The target was an acylphosphatase from Ruminococcus.

Target sequence: MLTKRKTIRRAYRFYGRVQAVGFRWQARTAAQHYGATGWVRNEYDDSVSMEIQATADVIDEVIAAIRRGTYIRIDRMEVRELATDPEERGFRVRY

Starting minibinder: SDAEKLEILKVQIEQANKKIKYLAKLGELSKKDIEFFEKIVNYAAKWVKKEEASSGPVDNDEFNFLHSNLKDVLAVLNKKIAKVKARQ

All structures and effects on binding described here came from computation rather than experiment.

Round 1 tried F36L/L66K on the starting binder, and the modelled interaction got weaker. In the binder's second helix, F36 had rested against target V21, G22 and Y71, whereas the smaller leucine only grazed W25 and Q26. In the third helix, L66 had packed against target W25, and lysine put a positive charge near R28, probably an unfavorable pairing.

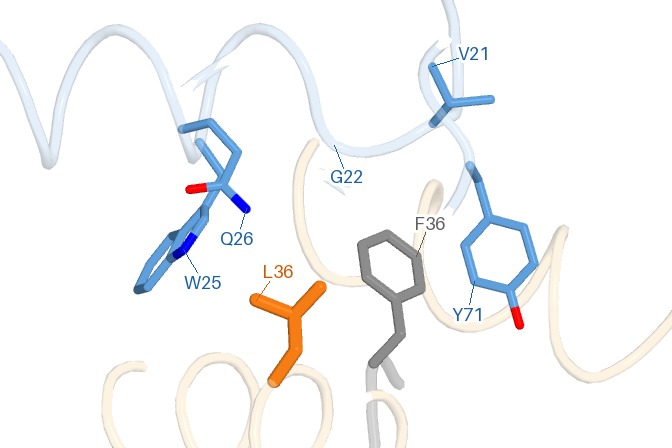
F36L beside target V21, G22, W25, Q26 and Y71, with the old side chain gray, the new one orange and target residues blue. In every panel, a dashed line is a polar contact in that particular model; the discussion ignores those that don't recur across predictions.

Round 2, Y43M/N69K, left the modelled interaction far weaker. Both original residues had lain against target W25, one from each binding helix. The variant could not be placed reliably on the target, so its contacts offered no explanation.

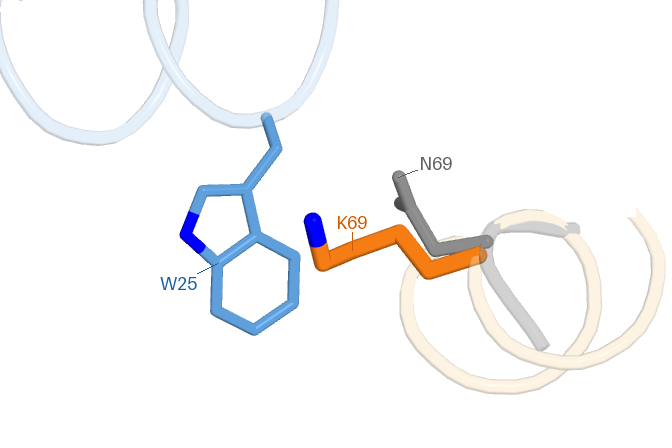
N69K near target W25, with the variant laid onto the earlier design's pose.

With I40A/N64V/L66F in round 3, the modelled interaction again weakened sharply, and the binding geometry was uncertain. Binder I40 and L66 had flanked target W25, while N64 had packed against Y95 and shared a backbone hydrogen bond with it. Alanine may have left too little bulk beside W25, but that swap was not tested alone.

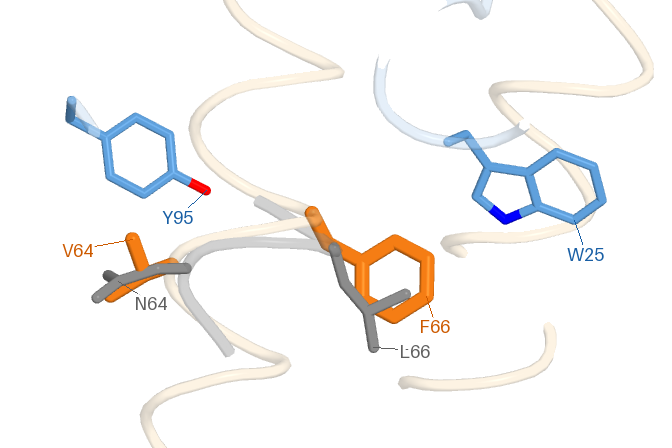
N64V and L66F with target W25 and Y95.

Round 4 brought D33E/K39Q, and the modelled interaction became much stronger. E33 kept the aspartate's hydrogen bond and packing with target Y71. K39 had only brushed target W25 and Q26, but the neutral glutamine lay against W25 and hydrogen-bonded to it, a plausible source of the gain, although the swaps were not separated. Binder F36 also picked up target T70 and V76 reached Y71, while L66 and S68 lost contacts. This became the best design so far.

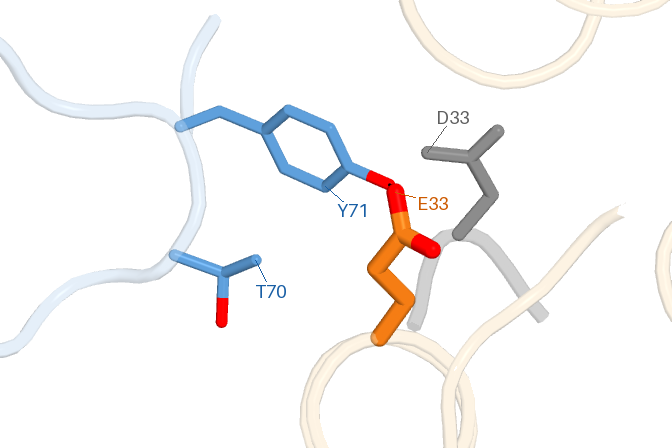
D33E beside target T70 and Y71.

F36R/Y43K/E62D, in round 5, greatly weakened the modelled interaction and gave no dependable complex. It replaced the rings that had covered target G22, T70, Y71 and W25 with positively charged side chains. It also shortened binder E62, which had formed a salt bridge with target R28.

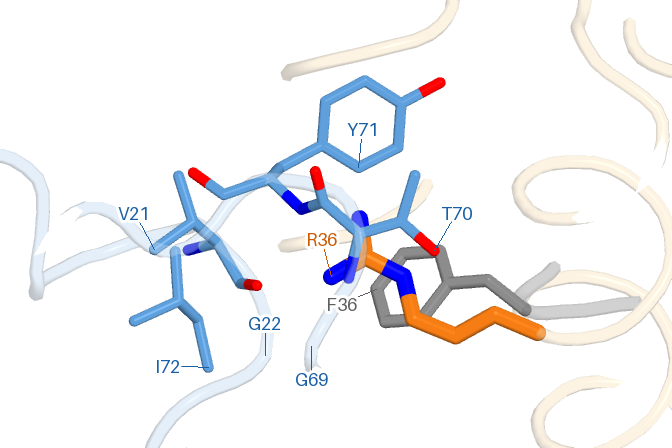
F36R among target V21, G22, G69, T70, Y71 and I72, with the variant laid onto the earlier design's pose.

In round 6, E33K/N64F made the modelled interaction much weaker. K33 still lay against target Y71 but lost the hydrogen bond, perhaps because lysine cannot accept one as glutamate can. F64 packed against target Y95 just as asparagine had, and binder F36 slipped off G22.

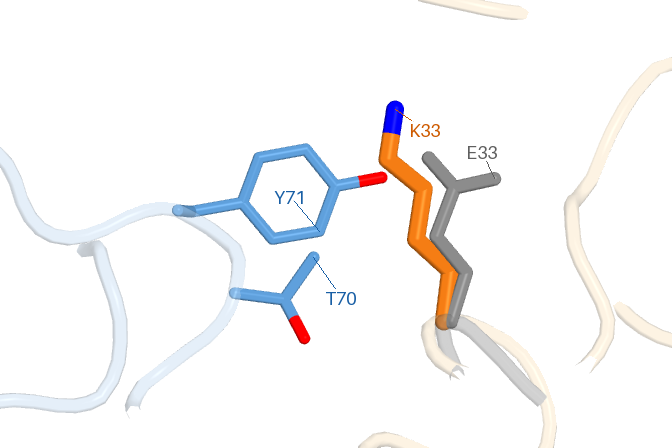
E33K next to target T70 and Y71.

Round 7 tested E33S/I40V/S68P, and the modelled interaction fell away steeply. The short S33 kept the hydrogen bond to target Y71 but not the packing, and V40 still met W25. P68 gained packing against target Y95, though proline may have strained the third helix. Binder F36, Q39 and F65 also lost contacts.

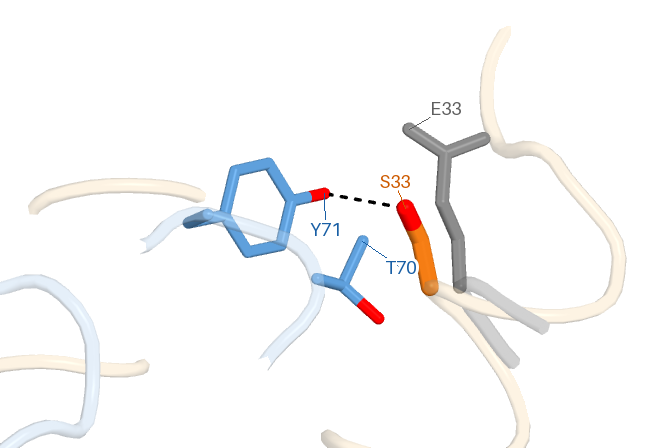
E33S with target T70 and Y71.

Y43Q/E62Q/F65L followed in round 8, giving a far weaker modelled interaction with no settled placement. Binder F65 had spanned target W25, R28 and V93, a patch that leucine would probably cover less well. The glutamines also removed a ring beside target W25 and the charge paired with R28.

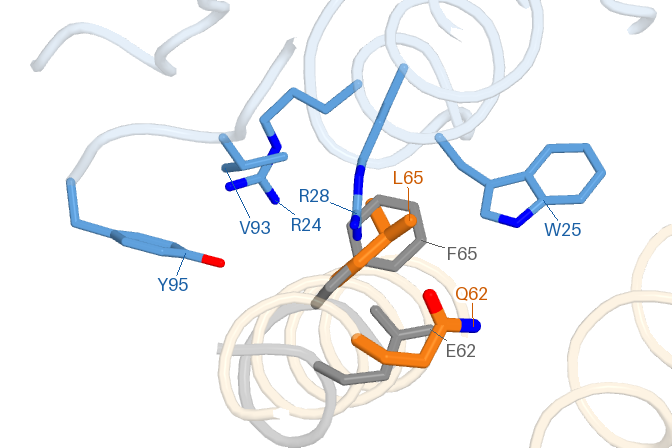
F65L and E62Q facing target R24, W25, R28, V93 and Y95.

Round 9, F36R/E62T/F65Y, also weakened the modelled interaction by a wide margin. Tyrosine preserved the ring at binder position 65, but the ring beside target Y71 and the acid facing R28 were both gone. Without a trustworthy structure, the effect of the added hydroxyl could not be judged.

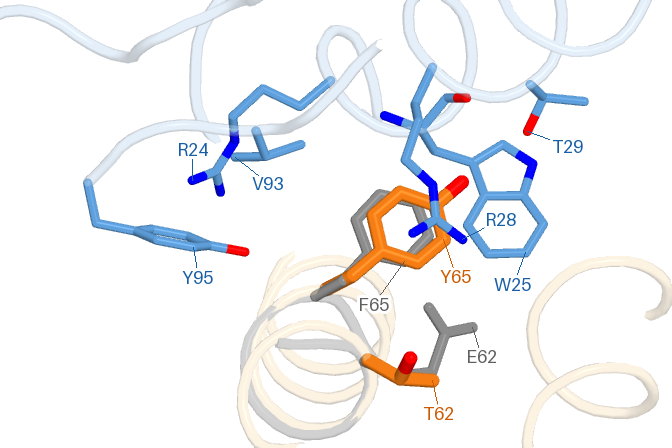
F65Y and E62T near target R24, W25, R28, T29, V93 and Y95, with the variant laid onto the earlier design's pose.

After Q39V/S68Q/N69H in round 10, the modelled interaction was much weaker. V39 kept the packing against target W25 but could not make glutamine's hydrogen bond. Q68, like serine, hardly reached target R24 or Y95. H69 added packing against target R24 and a hydrogen bond to the W25 backbone, so the contacts did not readily explain so large a loss.

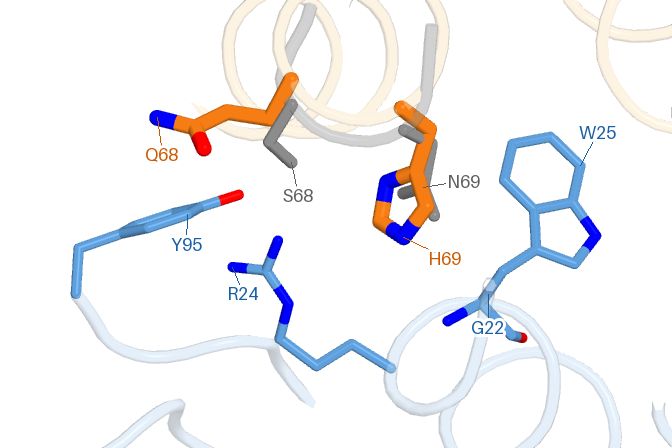
N69H and S68Q with target G22, R24, W25 and Y95.

Round 11 combined F36L/E62A/N69Y, which weakened the modelled interaction severely and left the binder's position unresolved. The swaps took away the ring against target G22, T70 and Y71 and the charge opposite R28. Tyrosine may also have been too bulky for the space beside target W25.

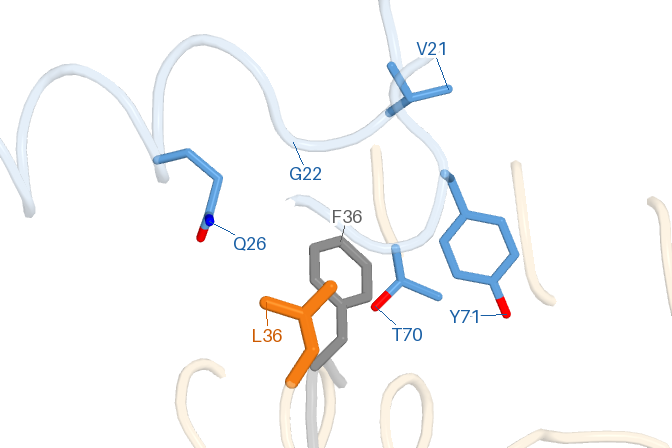
F36L near target V21, G22, Q26, T70 and Y71, with the variant laid onto the earlier design's pose.

Y43I/F65L made the modelled interaction far weaker in round 12. Both swaps traded an aromatic neighbor of target W25 for an aliphatic one, and no convincing complex emerged. Binder E62 was intact this time, suggesting that at least one of the rings supplied something that hydrophobicity alone did not.

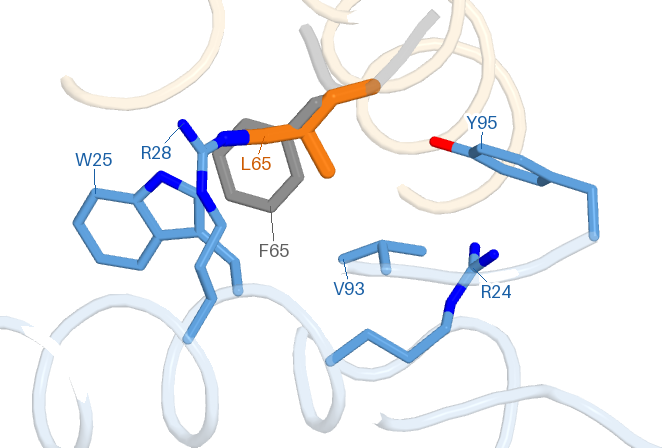
F65L opposite target R24, W25, R28, V93 and Y95.

Round 13 introduced S68D/N69A/A75S, and the modelled interaction got stronger. Where serine had made only glancing contact, D68 packed against target R24, formed a salt bridge with it and hydrogen-bonded to Y95. A69 still met target W25, and S75 just reached A20. Binder D72 gained packing and a hydrogen bond to the backbone at target G22, while F36 left G22 and F65 lost its backbone bond to Y95. The new charge pair was a likely contributor, though not isolated. These swaps joined D33E/K39Q in the best design so far.

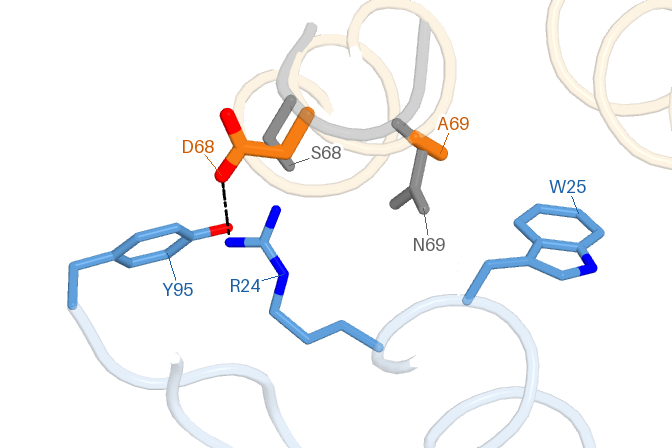
S68D and N69A against target R24, W25 and Y95.

With E33M/E62M/D72N in round 14, the modelled interaction became much weaker. M33 kept the packing against target Y71 without the hydrogen bond, and M62 scarcely met R28. D72 had packed against target A20 and G22, bonded to the G22 backbone and paired with R24, whereas neutral N72 only lay against V21. Binder D61 picked up a salt bridge with target R28, apparently too little to make up for three lost acids.

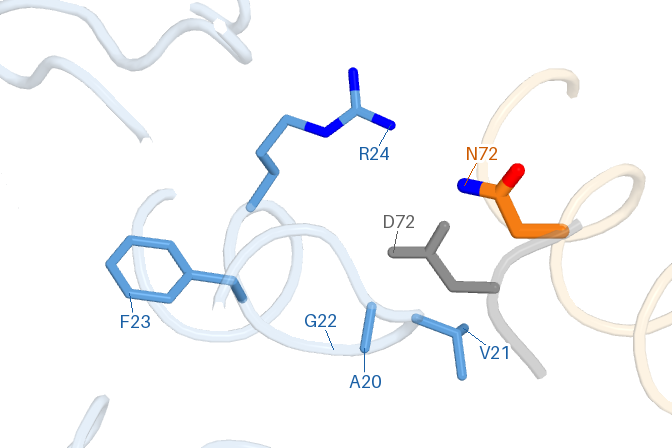
D72N beside target A20, V21, G22, F23 and R24.

Round 15, F36I/E62R, produced a far weaker modelled interaction and no reliable binding geometry. Isoleucine replaced the flat ring that had rested on target T70 and Y71. Arginine reversed the charge facing target R28, presumably turning attraction into repulsion.

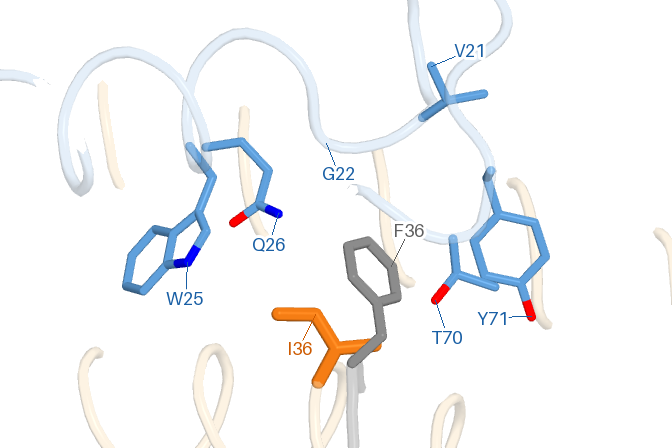
F36I with target V21, G22, W25, Q26, T70 and Y71.

In round 16, Q39I/E62L/D72E weakened the modelled interaction greatly. I39 lost the hydrogen bond and most of its contact with target W25, and L62 gave up the salt bridge with R28. E72 kept the R24 salt bridge and bonded to the backbone of target A20 and G22, although binder D68 no longer packed against R24. The two hydrophobic swaps therefore seemed the likelier cause.

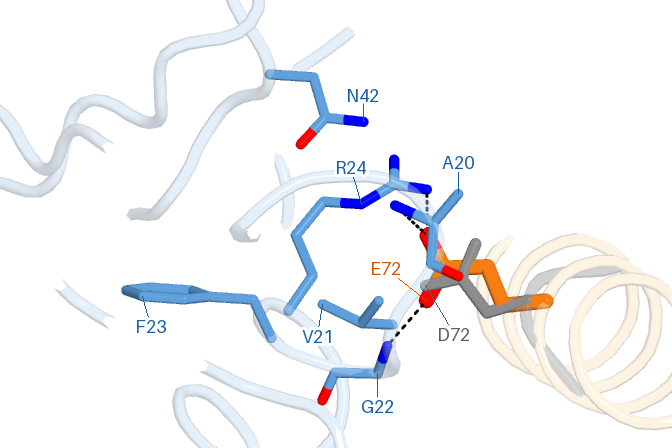
D72E near target A20, V21, G22, F23, R24 and N42.

The best design overall came from round 13 and carried D33E/K39Q/S68D/N69A/A75S. Its modelled interaction was much stronger than that of the starting binder, and its interface was predicted with confidence.

Final sequence: SDAEKLEILKVQIEQANKKIKYLAKLGELSKKEIEFFEQIVNYAAKWVKKEEASSGPVDNDEFNFLHDALKDVLSVLNKKIAKVKARQ

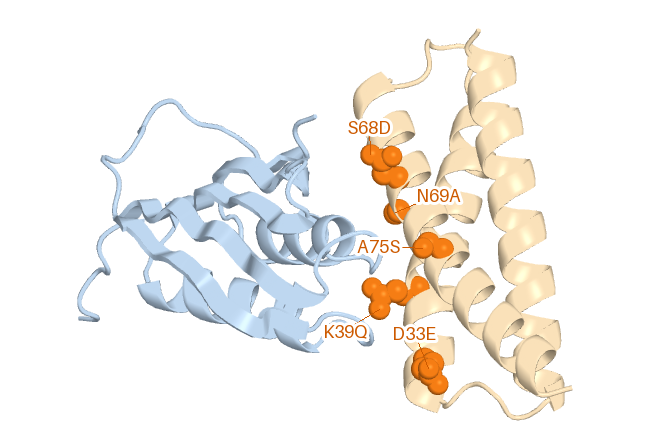
The whole final complex, with the target pale blue, the binder pale orange and side chains that differ from the start as orange spheres.

Because swaps always came in groups, the preferences at single positions remained inferences. The predictions favored surrounding target W25 with the binder's aromatic Y43 and F65, hydrophobic I40, a small residue such as A69, and Q39 for both packing and hydrogen bonding. At target Y71 they favored the ring of F36 and a side chain such as E33 that could both pack and hydrogen-bond, supported by binder F37, V76 and K80. The target's arginines were best met by acids: E62 for R28, D68 and D72 for R24, and D61 for R92. Binder N64 and D68 also held target Y95.

The predictions argued against replacing binder F36, Y43, E62 or F65, since every variant that did so fared worse, even with a similar side chain. They also disfavored positive charge near target R28, aliphatic residues in place of Q39, bulky residues at binder position 69 and proline within the third helix.